The target is an acyl carrier protein from Myxococcota, possibly one domain of a longer chain. Its binding site covers the helical stretch from Ser36 to Gln48 in the sequence below.

No wait.

Target sequence: MSIADQVMQIIAEHLEKDVEELNPDALFVQDMGADSLDLSELVIAFEQTFNIRVPPEHAAQIRSPRSAIEYIEARASGAPGKTA

Starting design, a 71-residue minibinder: SVFSEEKYREIFRELVRELGVEDEEDKVIVYIMVHRMVEAAEALGASEEELEEKKEELAEEIKRVLERVHQ

Here is the predicted structure of the unmutated complex.
């Protein structure tokens, strides 16, 4: 399962939406109705799933599924696997 | 885990209220810091009483982080 696929699944589960309904460019708060608790829990789920640390001040960079995927892909611990 | 997801949210809401945090981006910072503290306490086998002590320490740490972010 790719990082992107895993991110989309995590978002769908936490926001109680079907993965097929997720527009990668939709904003979590403005378009999908997420609140601060939802966003925080998403960040925590990403940290745990991908074994990364997200400084709290970086949370603002994670605004949409696409931005989350980009953030995580740049920092995932499987750096050698990034050649794929 | 020893502590439920509801316990994390309970502590989050308490600290948001006690510290007067109203900004949604600041609340994300608070929640992440709470979650990390509770996870660490759980890994160490902390009791409810020990968790309460760590919550008090965290409140001071959150104040410092938020002041730094808003400089």
């Amino acid at each position: 399962m790719s990082i992107a696929d895993q991110v989309m699944q995590i978002i769908a589960e936490h926001l109680e939406k079907d993965v097929e309904e997720l527009n990668p460019d939709a904003l979590f708060v403005q378009d999908m109705g997420a609140d601060s608790l939802d966003l925080s829990e998403l960040v925590i789920a990403f940290e745990q799933t991908f074994n990364i640390r997200v400084p709290p001040e970086h949370a603002a960079q994670i605004r949409s599924p696409r931005s989350a995927i980009e953030y995580i892909e740049a920092r995932a611990s499987g750096a050698p696997g990034k050649t794929a | 885990s020893v502590f439920s997801e509801e316990k994390y949210r309970e502590i989050f809401r308490e600290l948001v209220r006690e510290l007067g945090v109203e900004d949604e981006e600041d609340k994300v910072i608070v929640y992440i810091m709470v979650h990390r503290m509770v996870e660490a306490a759980e890994a160490l086998g902390a009791s409810e009483e020990e968790l309460e002590e760590k919550k008090e320490e965290l409140a001071e740490e959150i104040k410092r982080v938020l002041e730094r972010v808003h400089q």

The site also takes in neighboring target residues, including Arg53 and Pro56, and the binder meets it mainly through helix 2. All structures and binding outcomes here are computed, not measured. Mutations always refer to the binder, and each trial is compared with the baseline, the best design so far.

Trial 1 is p.Glu24Asp. Glu24 lies against target Ser36 and hydrogen bonds to it. The mutant is predicted to engage the target about as tightly as the baseline does. The shorter Asp only grazes Ser36, and binder Ile32 leaves target Pro56, so neither contact seems essential here. The starting design remains the baseline.

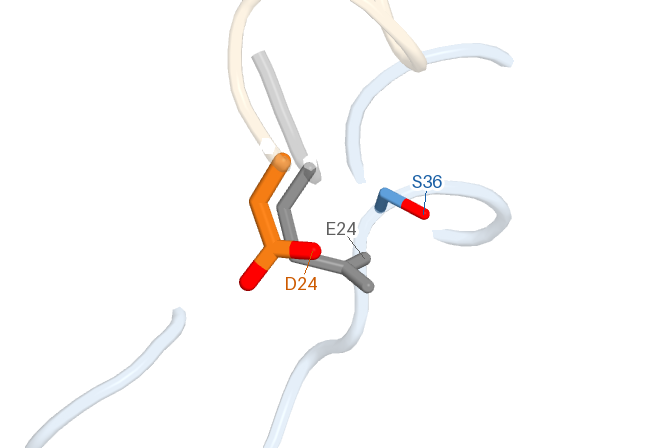
p.Glu24Asp beside target Ser36, with the old side chain gray, the new one orange and target residues blue. These views use one predicted model apiece and draw its polar contacts as dashes; the text counts only contacts that most of the models share.

Trial 2, p.Ile29Met, changes a helix 2 residue resting on target Pro56. The computed effect on binding is essentially null. Met covers the same proline, suggesting that either nonpolar shape serves. Ile29 stays.

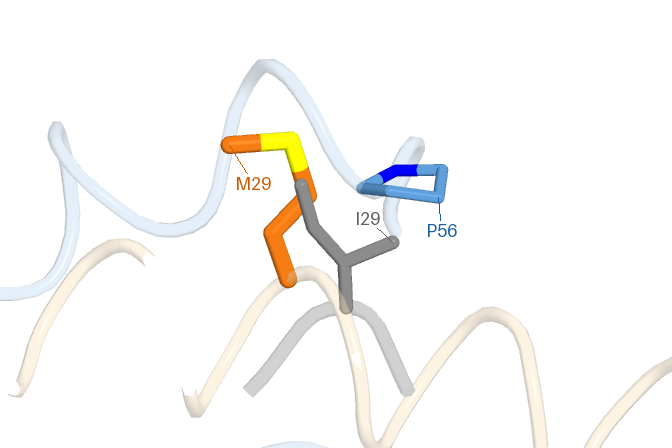
p.Ile29Met beside target Pro56.

Trial 3 is p.Ile32Trp + p.His35Asn. Ile32 touches target Val43 and Pro56, and His35 touches target Ile44. With this pair included, the binder is expected to underperform the baseline. No reliable pose emerges. Trp may be too bulky, or Asn too small and polar to cover Ile44, but the two cannot be separated. Both are dropped.

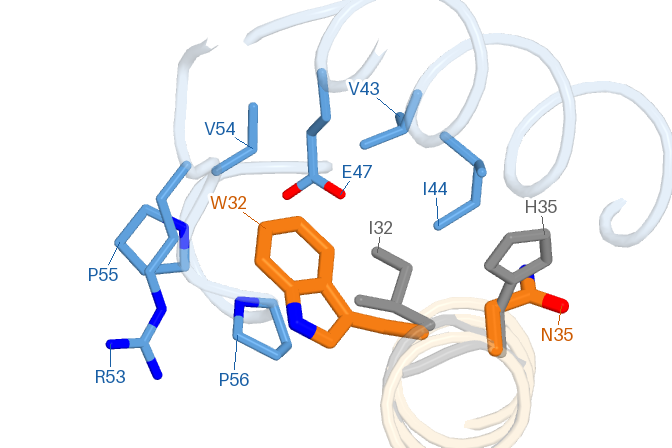
p.Ile32Trp + p.His35Asn laid onto the earlier design's pose, near target Val43, Ile44 and Pro56.

Trial 4 is p.Arg9Leu + p.Ile32Val. Arg9, in helix 1, forms a salt bridge with target Glu41, while Ile32 spans target Val43 and Pro56. Swap these in and the modelled binder ends up binding much like the baseline. Leu9 trades the bridge for contact with target Leu37, and Val32 keeps only Val43. New nonpolar packing may offset the losses. Neither is kept.

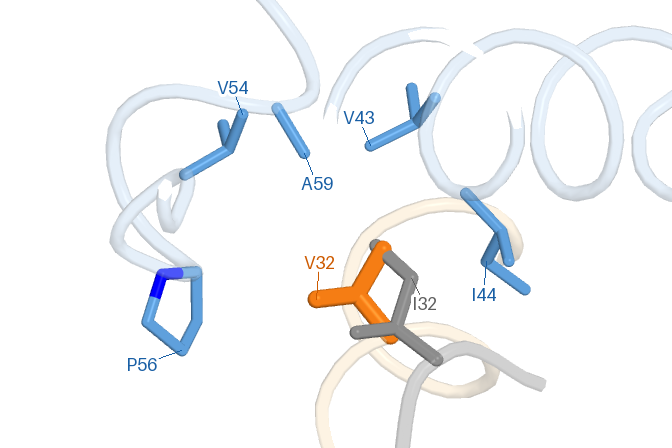
p.Ile32Val near target Val43, Ile44 and Pro56.

Trial 5 is p.Lys27Gly + p.His35Tyr, both in helix 2. Lys27 leans on target Ser36, and His35 on target Ile44. For this variant, predicted affinity rises. Tyr35 keeps Ile44 and adds a hydrogen bond to target Gln48, while Gly27 barely brushes target Ser36 and Ser40. Binder Glu24 gains contacts with target Asp35 and Ser36, and binder Val28 moves from Ser36 to target Ala59, although Ile32 loses Pro56. Removing the lysine may let the helix settle differently, but the credit belongs to the pair, which enters the baseline.

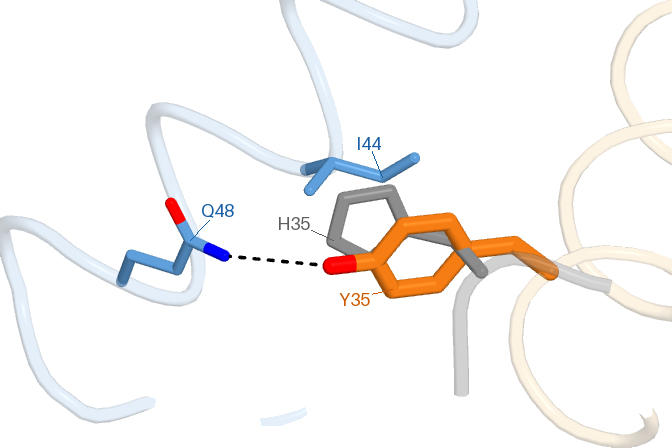
p.His35Tyr beside target Ile44 and Gln48.

Trial 6 is p.Arg13Asp + p.Glu24Pro. Arg13 has no stable target contact. Glu24 now touches target Val29 and Asp35 and hydrogen bonds to Ser36 through both side chain and backbone. The pair is predicted to impair binding severely. Pro24 retains the packing but only the bond from its own backbone, and binder Arg9 loses target Leu37 and Glu41. Asp13 makes no steady contact, though extra negative charge near an acidic target could contribute. Both are discarded.

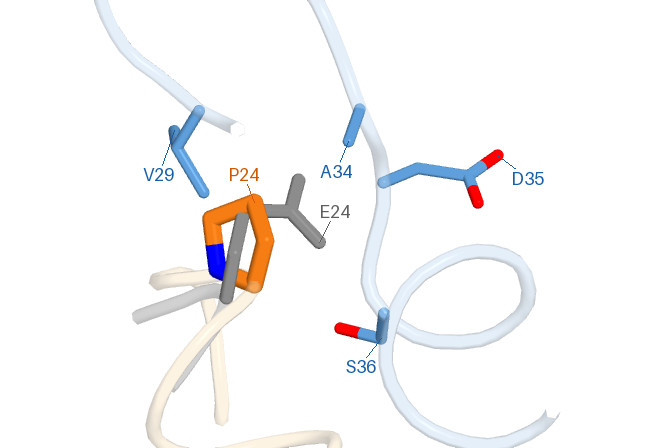
p.Glu24Pro near target Val29, Asp35 and Ser36.

Trial 7 is p.Glu5Leu + p.Glu24Gln. Glu5, in helix 1, sits near the like charge of target Glu41, and Glu24 bonds to target Ser36. The modelled mutant engages the target less tightly than the baseline does. Leu5 hardly reaches Glu41, and Gln24 exchanges the Ser36 bonds for one to the backbone of target Ala34. Any relief of repulsion apparently fails to compensate, and the baseline stands.

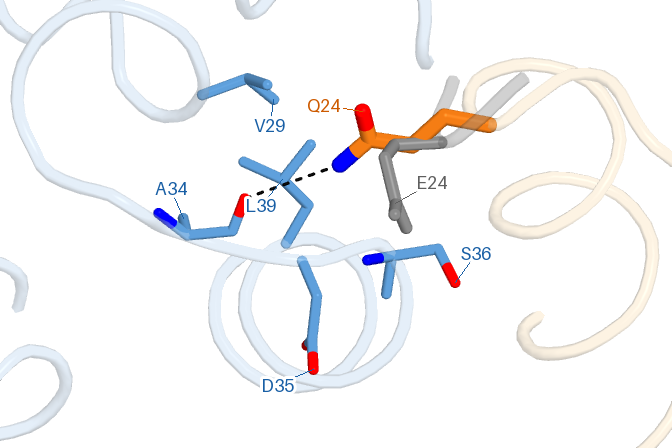
p.Glu24Gln near target Ala34, Asp35 and Ser36.

Trial 8 is p.Arg9Trp. In this baseline, Arg9 lies on target Leu37 as well as pairing with Glu41. The computed effect is strongly unfavorable, with no trustworthy pose. Since Leu was tolerated in trial 4, the large rigid ring is a likelier cause than loss of charge alone. Arg9 stays.

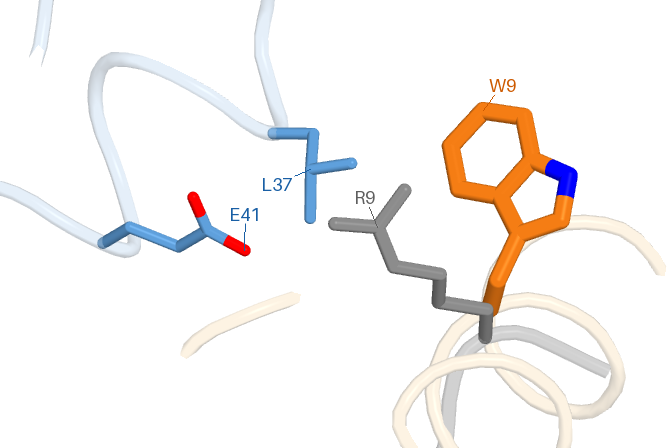
p.Arg9Trp with target Leu37 and Glu41.

Trial 9 is p.Glu24Gln + p.Tyr31Ala. Glu24 holds target Ser36, and Tyr31, in helix 2, covers target Leu37, Ser40 and Ile44. With these included, the binder is expected to track the baseline closely. Gln24 keeps Val29 and a backbone bond to Ser36, Ala31 touches Ser36 and Leu37, and the Arg9 salt bridge disappears. The contacts do not explain why these losses cost so little. Gln24 is evidently tolerable in some settings, but neither mutation is retained.

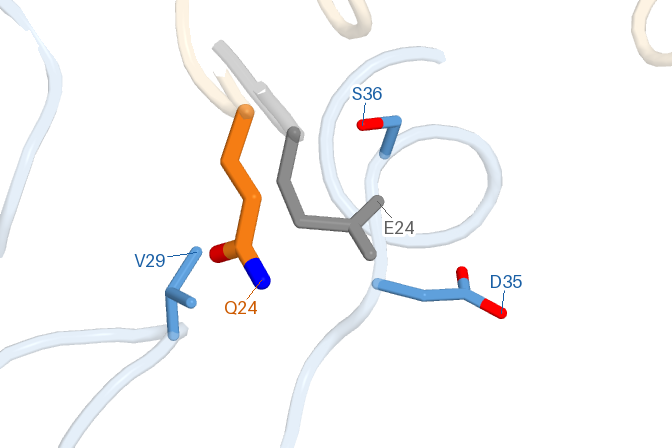
p.Glu24Gln near target Val29, Asp35 and Ser36.

Trial 10 is p.Asp23Glu + p.Arg36Lys. Asp23, in a loop, grazes target Ser36. Binder Arg36, in helix 2, pairs with target Glu47 and bonds to the backbone of Val54, but lies near the positive Arg53. Swap these in and predicted binding ends up about the same. Lys36 preserves both attractions and Glu23 stays peripheral, as might be expected of conservative changes. The baseline is unchanged.

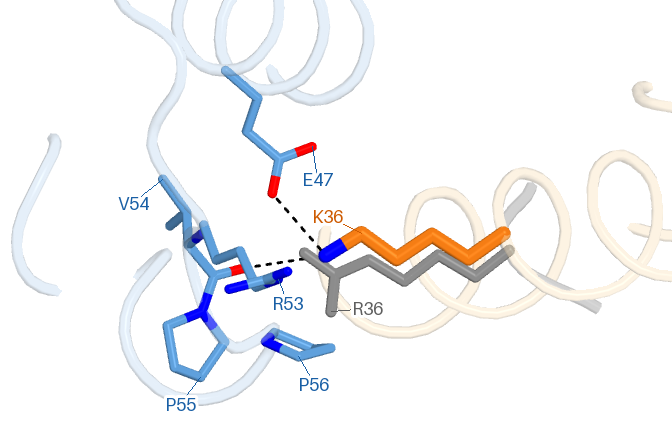
p.Arg36Lys near target Glu47, Arg53 and Val54.

Trial 11 is p.Glu24Asp + p.Arg36Glu. Glu24 bonds to target Ser36, and Arg36 to target Glu47 and Val54. Computed affinity falls. Glu36 forms a salt bridge with target Arg53, but loses Val54 and sits near the like-charged Glu47. Asp24 makes no hydrogen bonds to Ser36, whose network is richer than in trial 1. Either change could be responsible, and both are dropped.

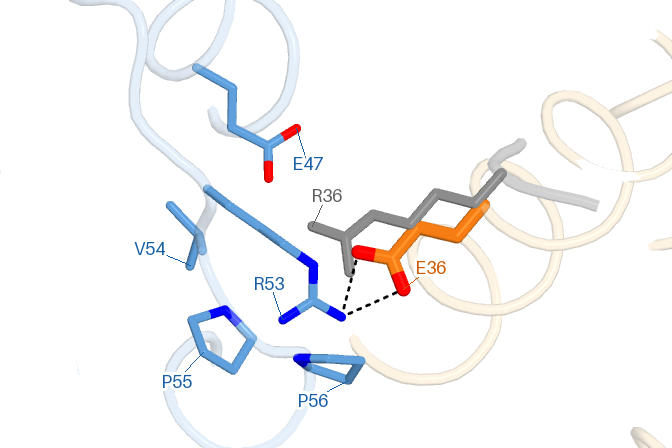
p.Arg36Glu near target Glu47, Arg53 and Val54.

Trial 12 is p.Gly27Leu + p.Tyr31Phe. Gly27 skims target Ser36 and Ser40, and Tyr31 covers target Leu37, Ser40 and Ile44. The predictions indicate that the pair greatly impairs binding, and no dependable pose is found. Because Ala31 was tolerated, crowding by Leu27 seems likelier than a need for the tyrosine hydroxyl, though the starting design did accommodate a flexible Lys27. Neither is kept.

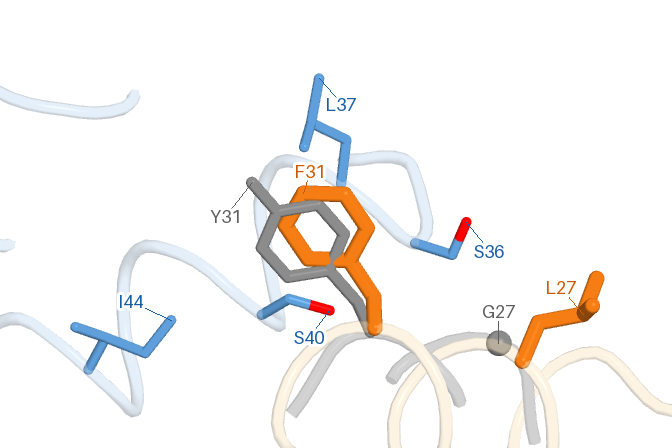
p.Gly27Leu + p.Tyr31Phe with target Ser36, Leu37, Ser40 and Ile44.

Trial 13 is p.Ile32Leu. Ile32 now rests only on target Val43. The mutant is predicted to engage the target more tightly than the baseline does. Leu32 reaches both Val43 and Ile44, probably because branching farther from the backbone fits this nonpolar patch better at the same size. It joins the baseline.

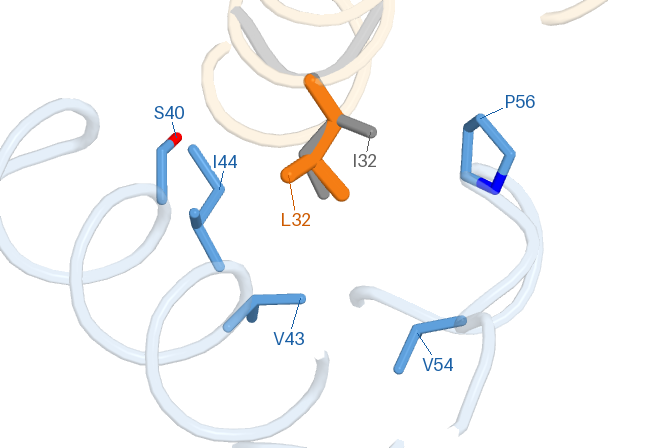
p.Ile32Leu near target Ser40, Val43 and Ile44.

Trial 14, p.Tyr35His, reverts a residue that covers target Ile44 and bonds to Gln48. The computed effect is close to null. His35 keeps Ile44 without the hydrogen bond, so ring packing seems to be what counts. This hints that Gly27 mattered more in trial 5, although the background has since changed. Tyr35 stays.

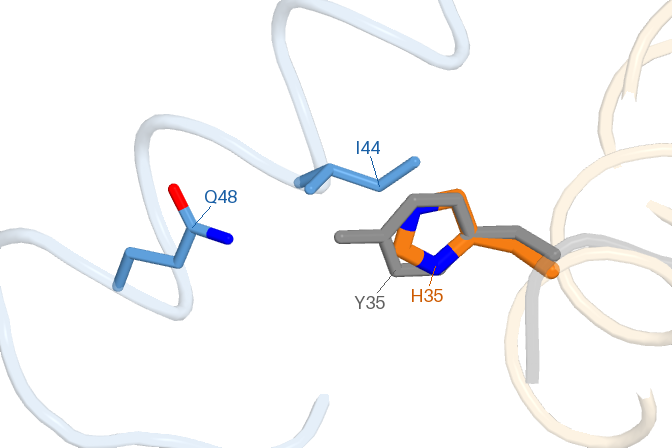
p.Tyr35His beside target Ile44 and Gln48.

Trial 15 is p.Arg36Asp + p.Val65Leu. Arg36 bonds to target Glu47 and Val54 while pressing against the like-charged Arg53. Val65, in helix 3, touches target Glu57. With both included, the binder is expected to outbind the baseline. Asp36 gives up the old bonds for a salt bridge with Arg53, and Leu65 stays on Glu57. Binder Leu32 gains target Pro56, while binder Arg68 loses its bridge to Glu57. Unlike the longer Glu in trial 11, Asp may reach Arg53 while staying clear of Glu47, but Leu65 could also contribute. Both are carried forward.

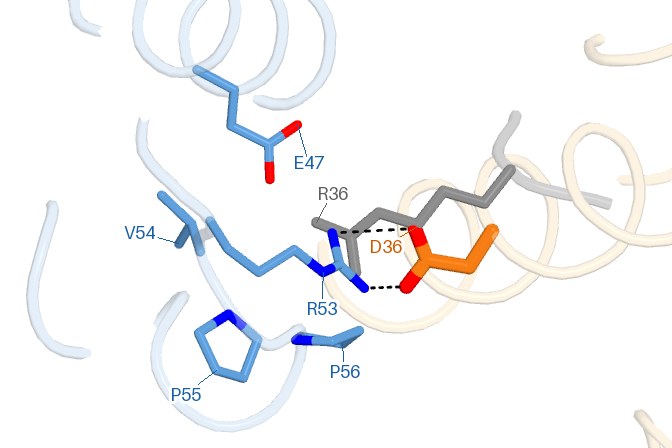
p.Arg36Asp near target Glu47, Arg53 and Val54.

Trial 16 is p.Glu25Asp + p.Tyr31Glu. Glu25, in helix 2, forms a salt bridge with target Arg63, and Tyr31 covers target Leu37, Ser40 and Ile44. Swap these in and the modelled binder ends up far weaker. Asp25 appears too short to hold Arg63, and Glu31 loses Ile44 and puts a charge against Leu37. In helix 1, Arg9 loses its bridge and Phe12 leaves target Ser36 and Leu37. With the blame unresolved, both mutations are discarded.

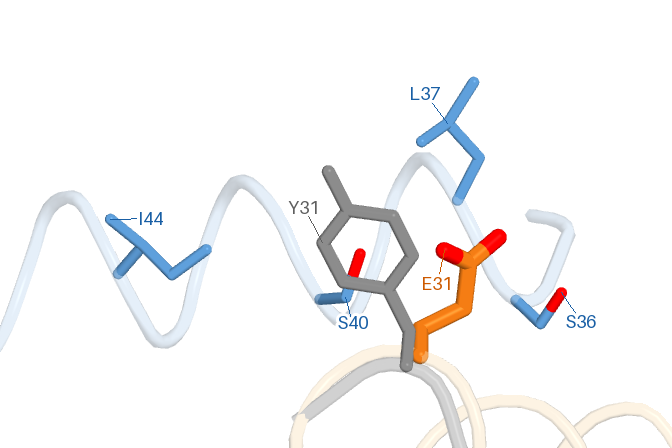
p.Tyr31Glu near target Leu37, Ser40 and Ile44.

Trial 17 is p.Phe3Pro + p.His70Asn, in a loop and helix 3 respectively. Neither original residue touches the target consistently. Predicted affinity falls. The replacements make no steady contacts either, and binder Leu32 slips off target Ser40. The contacts say little about why, though an effect on the binder's own fold is possible. Neither is retained.

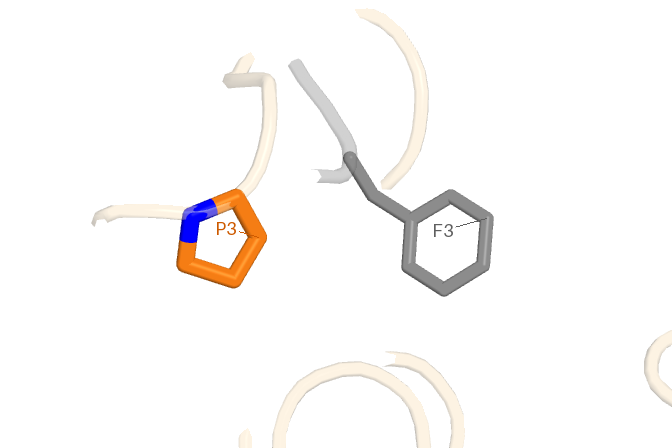
p.Phe3Pro, with no target residue close enough to be drawn.

The best design is that of trial 15, carrying p.Lys27Gly + p.Ile32Leu + p.His35Tyr + p.Arg36Asp + p.Val65Leu. Its interface is modelled with confidence, and it is predicted to bind far better than the start.

Final design: SVFSEEKYREIFRELVRELGVEDEEDGVIVYLMVYDMVEAAEALGASEEELEEKKEELAEEIKRLLERVHQ

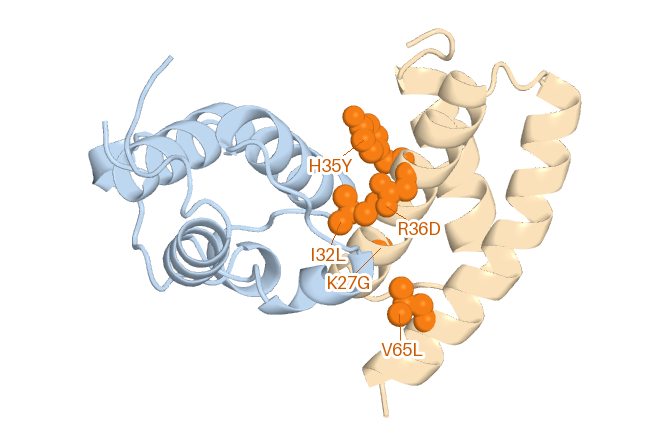
The final complex, with the target pale blue, the binder pale orange and side chains that differ from the start as orange spheres.

Against this target, the predictions favor a nonpolar center on binder helix 2. Leu32, the only gain isolated to one mutation, covers target Ser40, Val43, Ile44 and Pro56. Around it sit a Tyr or His ring at 35 on Ile44, Ile or Met at 29 on Pro56, and Val28 on Leu39 and Ala59. Position 27 does well as Gly, and position 31 accepts uncharged Tyr or Ala.

At the rim, the favored design pairs binder Glu24 with target Ser36, Glu25 with Arg63, Arg9 with Glu41 and Asp36 with Arg53, the last adopted together with Leu65 on Glu57. The predictions argue against Trp at binder position 9. With less certainty, since each came with another mutation, they also disfavor Trp32, Leu27, Pro24, Asp25, Glu31 and Glu36, and they warn that changes away from the interface can still carry a cost.